# Interface substitutions in a minibinder against a DUF3168 protein

The target is a DUF3168 domain-containing protein from Pseudomonadota. Its site comprises one face of the N-terminal helix and the mostly looped stretch that follows, which a 66-residue minibinder meets with its first two helices.

Target sequence: MTYEKIREMIITRMLEFTGIDQKRIDYQNPGQRFEPPAEGIWCRLTIETARPVVRGLCQPQARVPGNIIIQCFDRAISQTPTVALIRLADAFTEHFQFWESGSLLCREAQLINVGAGASVGNPSGSGYTQANVQIYFIAG

Starting binder: RRERIKRIAEKMGEKFKNDPDKLRDYFDSFLEQYLYIQGPDISPDDEAYYRELFQRIYDRVKRENQ

Backbone model:
Amino acid sequence: MTYEKIREMIITRMLEFTGIDQKRIDYQNPGQRFEPPAEGIWCRLTIETARPVVRGLCQPQARVPGNIIIQCFDRAISQTPTVALIRLADAFTEHFQFWESGSLLCREAQLINVGAGASVGNPSGSGYTQANVQIYFIAG
Amino acid sequence: RRERIKRIAEKMGEKFKNDPDKLRDYFDSFLEQYLYIQGPDISPDDEAYYRELFQRIYDRVKRENQ
Repeated sequence: MTYEKIREMIITRMLEFTGIDQKRIDYQNPGQRFEPPAEGIWCRLTIETARPVVRGLCQPQARVPGNIIIQCFDRAISQTPTVALIRLADAFTEHFQFWESGSLLCREAQLINVGAGASVGNPSGSGYTQANVQIYFIAG
Repeated sequence: RRERIKRIAEKMGEKFKNDPDKLRDYFDSFLEQYLYIQGPDISPDDEAYYRELFQRIYDRVKRENQ
């Protein structure tokens, strides 16, 4: 299974999610501009793949392990209750955990709270509180 | 592929049946992202099918909320 197909399947699954407005989701597509909303929670989708794992010696079959990473952001000065950020992260967990489509098999999700402060890939990280969901997958 | 997108569109038409503006925003976002990730793999016929499908569902929901 190719990275392009993995990305297509995961993005299509994310498009089915209704727990937050789609325009608040940064899909990180090159050539599409995303601006974080001035107020309210927004999200960033990252799809990481690792080196394919070859199965079988006589007929090599590549399995592609990876992670779906969903960073949920709220501004540090937001009056939105912290529970709203965690509830959204839980909704993403329910949406993706153990989801299967063809050869793409999602596994357990992990909620990782990063808290306020700068982080890699967030230009205004010091201004945000985060709750991050990481879902392990294997694609065959 | 068309059948999967059709099922998604019908499900969202039901979910947002009382909010046609939100349904329109959802369909616009869906088309933007879906057509982008398909790139050269989507035919003009498929694109037209999806646009007509979404428009038909939206028009029904809009009428039902007049």

All structures and binding outcomes described here are predicted by computation rather than measured. Each candidate is made from the best design so far, called the parent, and compared with it. Residues belong to the binder unless identified as the target's.

## The two ends of the interface

Candidate 1 carries M12E+Y36K. In helix 1, M12 rests on target E16 and T18. In helix 2, Y36 lies against target N29, P30 and Q32 and hydrogen bonds to that proline's backbone. With this pair, predicted binding weakens. No reliable pose emerges, so the two effects cannot be separated.

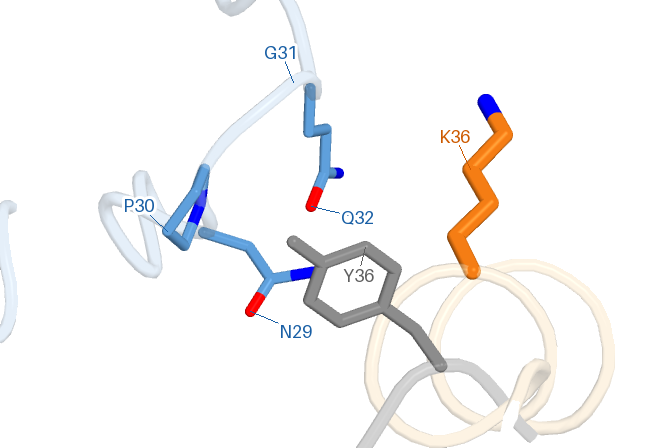
Y36K beside target N29, P30 and Q32, with the old side chain in gray, the new one in orange and target residues in blue. Dashes in these pictures mark polar contacts in a single prediction; the text counts only contacts that most of the models share.

Candidate 2 is altered by R4E+F16A+Q38T+D41A. R4 touches target T12 and forms a salt bridge with target E16, F16 contacts target T18, Q38 hydrogen bonds to target E8, and loop residue D41 sits near target E4. The modelled grip loosens, and the binder's placement is uncertain. Charge reversal beside target E16 is one possible cause.

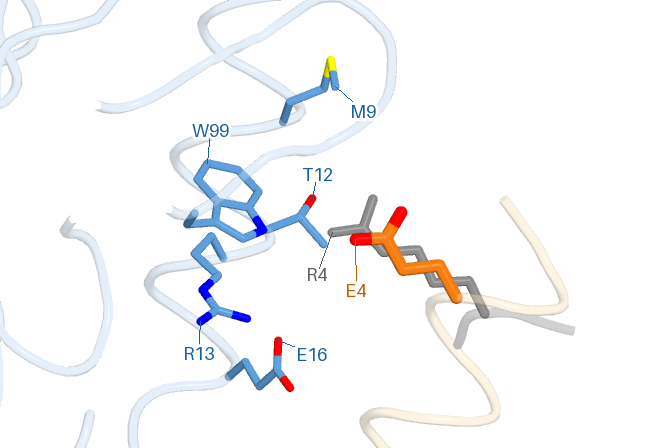
R4E with target M9, T12, R13 and E16.

## Helix 2 against the target helix and loop

Candidate 3, Y36S+Q38R, replaces the tyrosine on the target loop and the glutamine bonded to target E8. Predicted binding is on par with that of the parent, which is retained. S36 hydrogen bonds to target N29 and R38 forms a salt bridge with target E8, while R4 loses its bridge to target E16. These changes may offset one another.

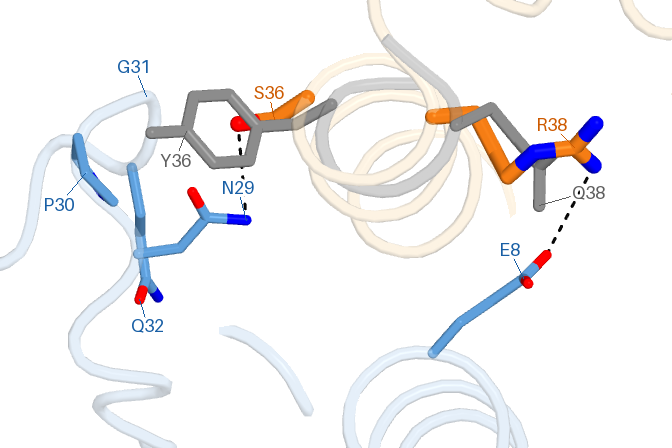
Y36S+Q38R with target E8, N29, P30 and Q32.

Candidate 4 carries F30W+Q33T+Q38R. F30 and Q33 both contact target L15, and Q33 also touches target Y27 and hydrogen bonds to target N29 and Q32. Q38 bonds to target E8. With these substitutions, computed binding weakens, and no dependable pose is found. Because candidate 3 tolerates R38, the bulky tryptophan or the short, branched threonine is the likelier cause.

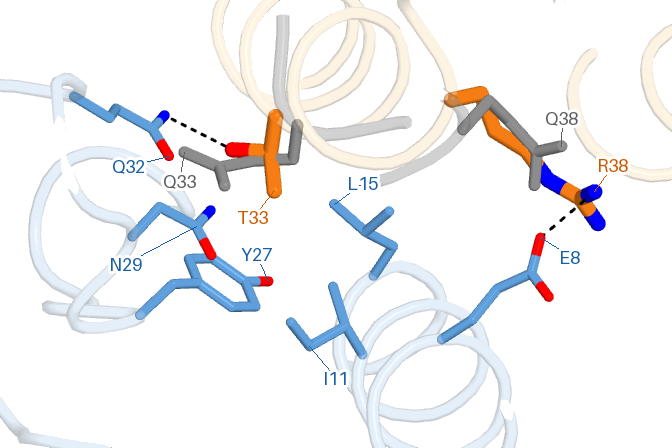
Q33T+Q38R with target E8, L15, Y27, N29 and Q32.

Candidate 5 is altered by S29Q+F30D+E32F+Q38F. S29, F30 and Q38 meet target Q22, L15 and E8, respectively, and E32 grazes target Q32. The predicted grip loosens greatly, leaving no trustworthy pose. Burying aspartate against leucine would be costly, although the other substitutions may contribute.

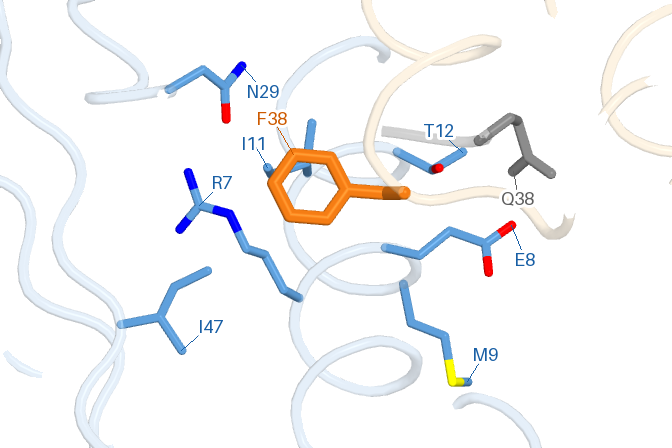
Q38F, overlaid on the parent's pose, with target E8, I11 and T12.

Candidate 6 changes only the hydrogen-bonding partner of target E8, through Q38H. Modelled binding is worse than that of the parent. The contacts are unresolved, but a rigid ring may fit here less readily than a flexible chain.

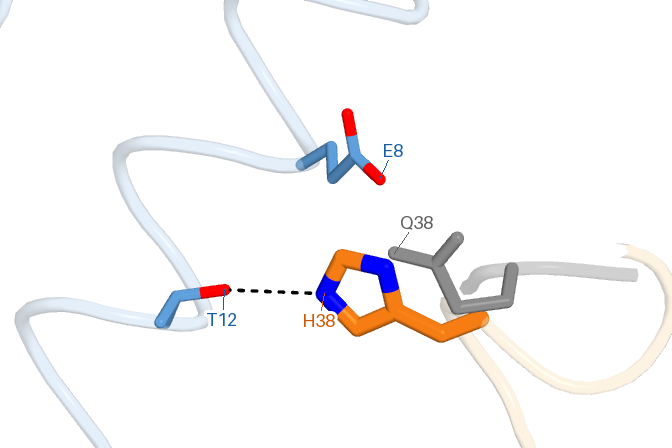
Q38H with target E8 and T12.

Candidate 7 carries Y36K+I37S. Y36 covers target N29, P30 and Q32, and I37 leans on target E8 and I11. With this pair, predicted binding improves, and the candidate becomes the parent. K36 still contacts target N29 and Q32, and S37 still contacts target I11. Target E8 loses its bond to Q38 but pairs with Y34 and with R4, which gives up its bridge to target E16. Y34 also reaches target L15. The smaller serine may let the helix settle differently, although neither substitution is tested alone.

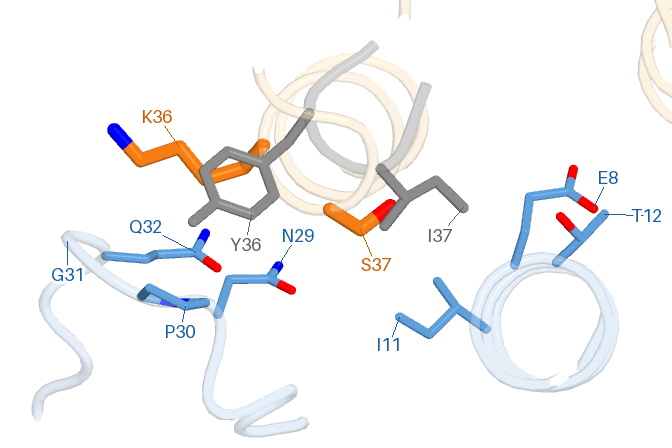
Y36K+I37S with target E8, I11, N29 and Q32.

## Helix 1 and the middle of the site

Candidate 8 is altered by I5S+Q33F. I5 only brushes target T12, whereas Q33 engages target L15, Y27, N29 and Q32. The computed grip loosens sharply, with no reliable pose. Phenylalanine cannot supply the side-chain hydrogen bonds of glutamine, which plausibly matters more than the marginal contact at position 5.

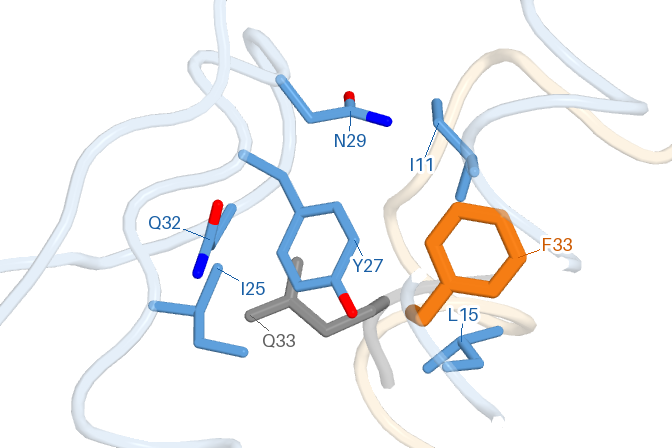
Q33F with target L15, Y27, N29 and Q32.

Candidate 9, M12Q, replaces the methionine lying on target E16 and T18. Predicted binding is worse than that of the parent. Q12 hydrogen bonds to the backbone of target E16, and K15 gains a bond to target T18. In this parent, the new bonds apparently do not repay the lost packing.

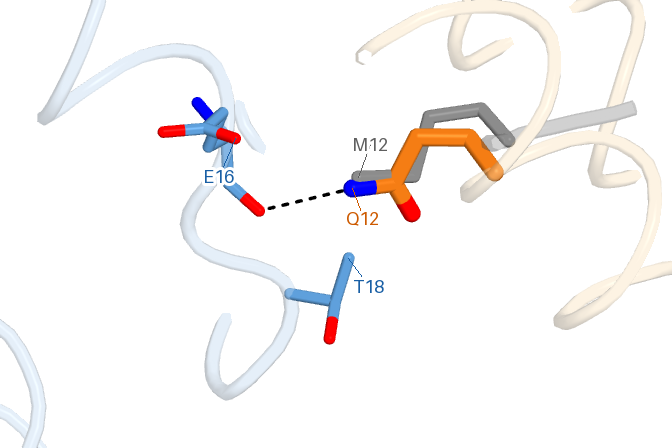
M12Q with target E16 and T18.

Candidate 10, M12V+K22G, changes the same methionine and a helix 2 lysine that has no persistent target contact. With these substitutions, modelled binding weakens greatly, and the binder cannot be placed reliably. Valine may lack the necessary reach, and glycine may destabilize the helix.

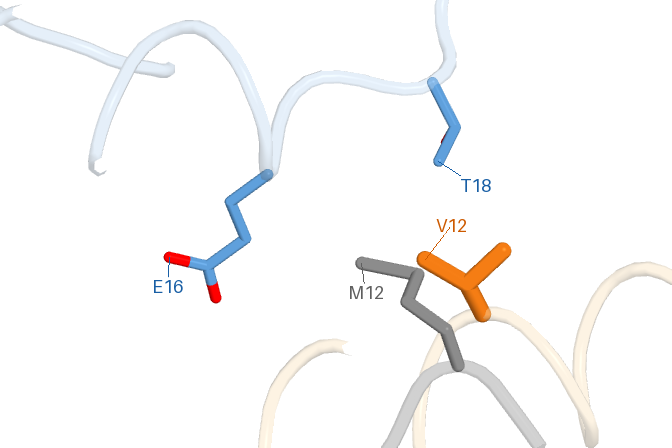
M12V with target E16 and T18.

Candidate 11 is altered by I5R+I8E+E32F. I8 rests against target E16, while I5 and E32 only skim target T12 and Q32, respectively. The predicted grip is much looser, and the pose is unresolved. Repulsion between the new glutamate and target E16 is a plausible contributor.

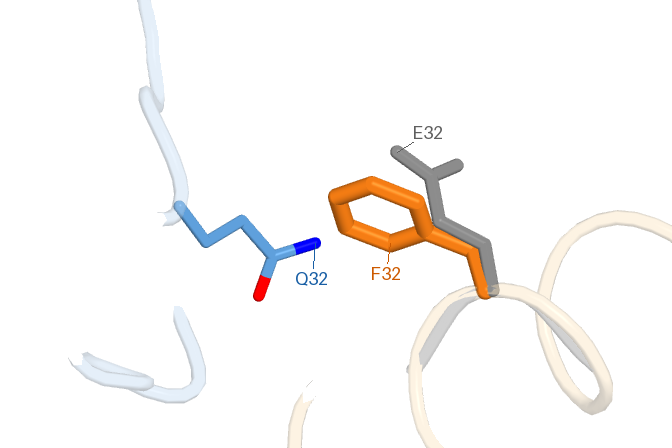
E32F, overlaid on the parent's pose, with target Q32.

## The surface around target Q22

Candidate 12 carries F30V+Q33N+Q38M. F30 touches target L15, Q33 spans target L15, Y27, N29 and Q32, and Q38 now rests on target E8. Computed binding is better than that of the parent, and all three substitutions are carried forward. V30 contacts target L15 and Q22, and M38 stays on target E8. N33 hydrogen bonds to the backbone and side chain of target Q22 while keeping target Y27 and Q32, and S37 gains a bond to target N29. This rearranged polar network may outweigh the contacts lost by F16 and Y34.

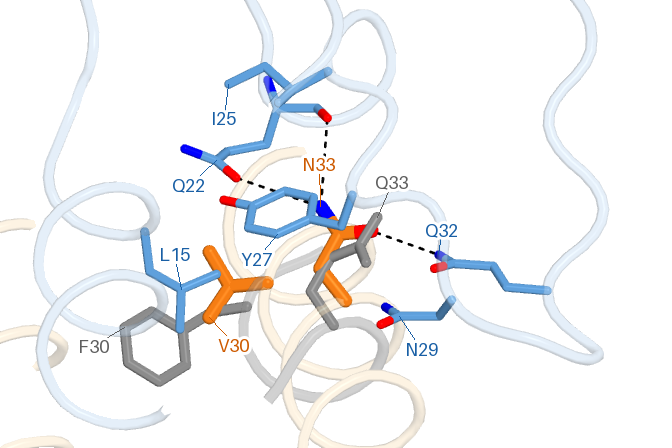
F30V+Q33N with target L15, Q22, Y27 and Q32.

Candidate 13, D25E, lengthens a helix 2 residue with no stable target contact. With this substitution, predicted binding holds steady, and the parent is kept. E25 forms a salt bridge with target K23, and K22 forms one with target D21. However, E25 also approaches that aspartate, and the repulsion may cancel the benefit.

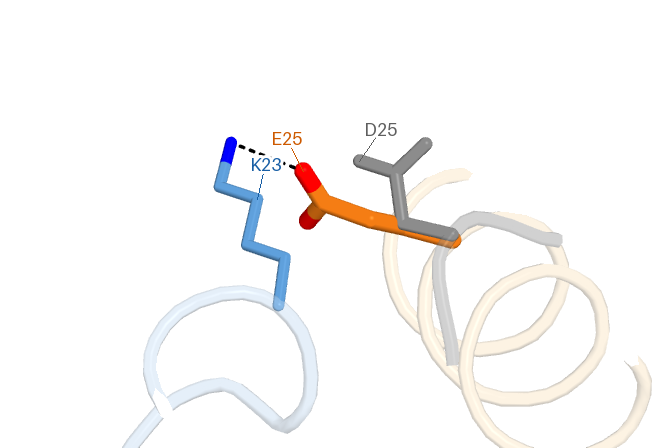
D25E with target K23.

Candidate 14 is altered by I8V+Y26Q+D28E+D41E. I8 contacts target E16, and Y26 touches target Q22 and bonds to the backbone of target L15. D28 has no regular target partner, and D41 lies near target E4. The modelled grip tightens, making this the new parent. V8 contacts target L15 and E16, and Q26 bonds to the backbone of target Q22. E28 remains unengaged, and E41 touches target E4 despite their like charges.

Nearby, K22 pairs with target D21 and S29 meets target K23, while M12 leaves target E16 and V30 leaves target L15. Smaller side chains may allow a better fit around target Q22, but no single substitution can be credited.

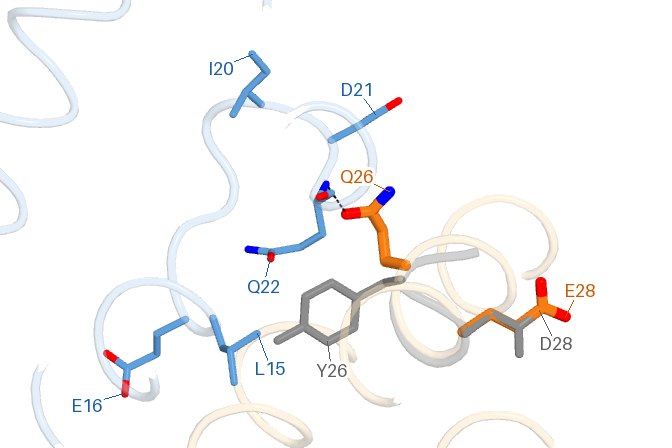
Y26Q+D28E with target L15, D21 and Q22.

Candidate 15 carries Q26H+S29E. Q26 bonds to the backbone of target Q22, and S29 lies against target Q22 and K23. Predicted binding is far worse than that of the parent. E29 keeps the serine's contacts, but H26 only grazes target L15, T18 and Q22. The bridge from K22 to target D21 also disappears, along with some helix 1 packing. Losing the backbone bond may unseat this region.

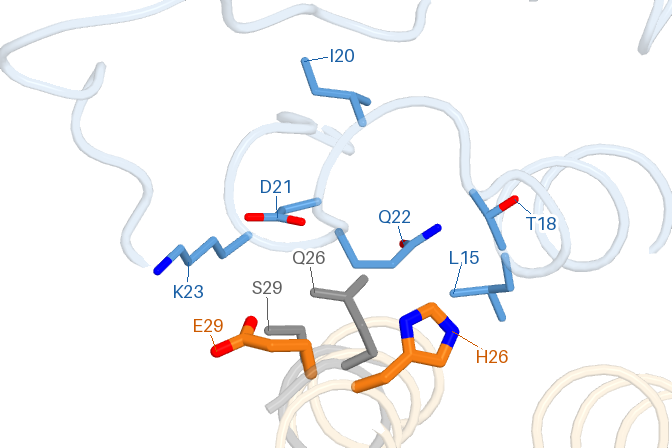
Q26H+S29E with target L15, T18, Q22 and K23.

## Along the target's first helix

Candidate 16 applies M12Q to the current parent, in which M12 contacts only target T18. With this substitution, computed binding improves, and Q12 is carried forward. It hydrogen bonds to the backbones of target L15 and F17. Q26 and Y34 gain packing against target Q22 and T12, respectively, although N33 loses its bond to the side chain of target Q22. The contrast with candidate 9 suggests that methionine now has less packing to surrender and that glutamine finds better-placed partners.

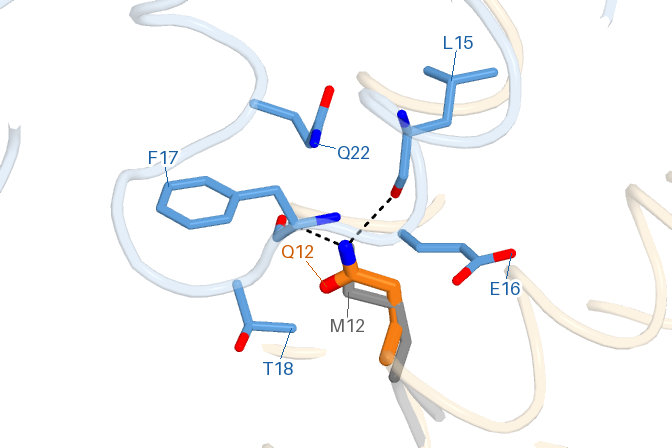
M12Q with target L15, E16, F17 and T18.

Candidate 17 is altered by K15T+M38H. K15 rests on target T18, and M38 on target E8 and I11. The predicted grip loosens, and the parent stands. T15 keeps its contact, but H38 no longer reaches target I11, and R7 and Y34 lose packing against target E16 and T12, respectively. Together with candidate 6, this suggests that histidine fits position 38 poorly, although K15T may contribute.

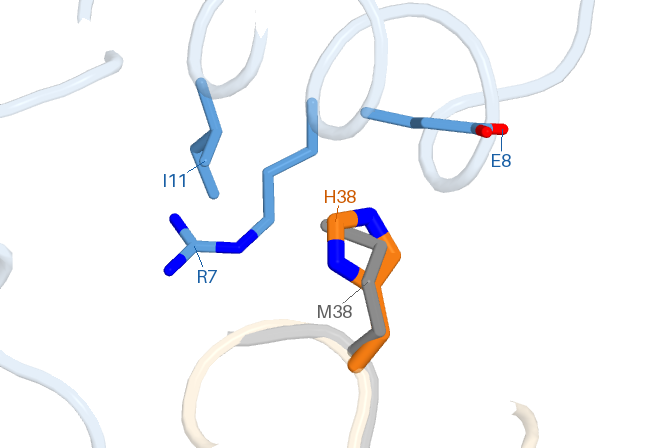
M38H with target R7, E8 and I11.

## The complete interface

The best design is candidate 16, which is predicted to bind far better than the starting binder and has a confidently modelled interface. It carries I8V+M12Q+Y26Q+D28E+F30V+Q33N+Y36K+I37S+Q38M+D41E.

Final binder: RRERIKRVAEKQGEKFKNDPDKLRDQFESVLENYLKSMGPEISPDDEAYYRELFQRIYDRVKRENQ

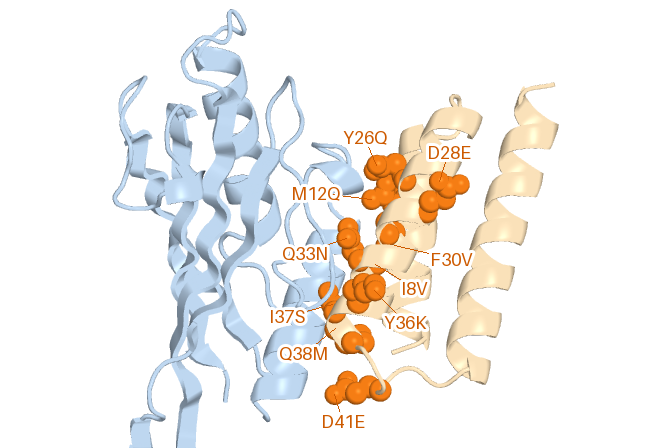
The final complex, with the target in pale blue, the binder in pale orange and side chains that differ from the start as orange spheres.

The predictions favor neutral amides that reach the target's backbone: Q12 at target L15 and F17, and Q26 and N33 at target Q22, with N33 also bonding to target Q32. Glutamine at position 12 helps only after the surrounding interface has changed. Around these bonds, the favored design has small hydrophobic residues at positions 8 and 30, Y34 against target T12 and L15, and K36 along the target loop. A small polar residue at position 37 bonds to target N29, and a flexible, unbranched one at position 38 covers target E8 and I11. R7 and K22 add salt bridges to target E16 and D21, respectively.

The predictions disfavor histidine at position 38. They also argue against histidine at 26, phenylalanine or threonine at 33, acidic residues at 4, 8, 12 or 30, and valine at 12 combined with glycine at 22. These further cautions, like most of the preferences, are inferred from substitutions made in groups.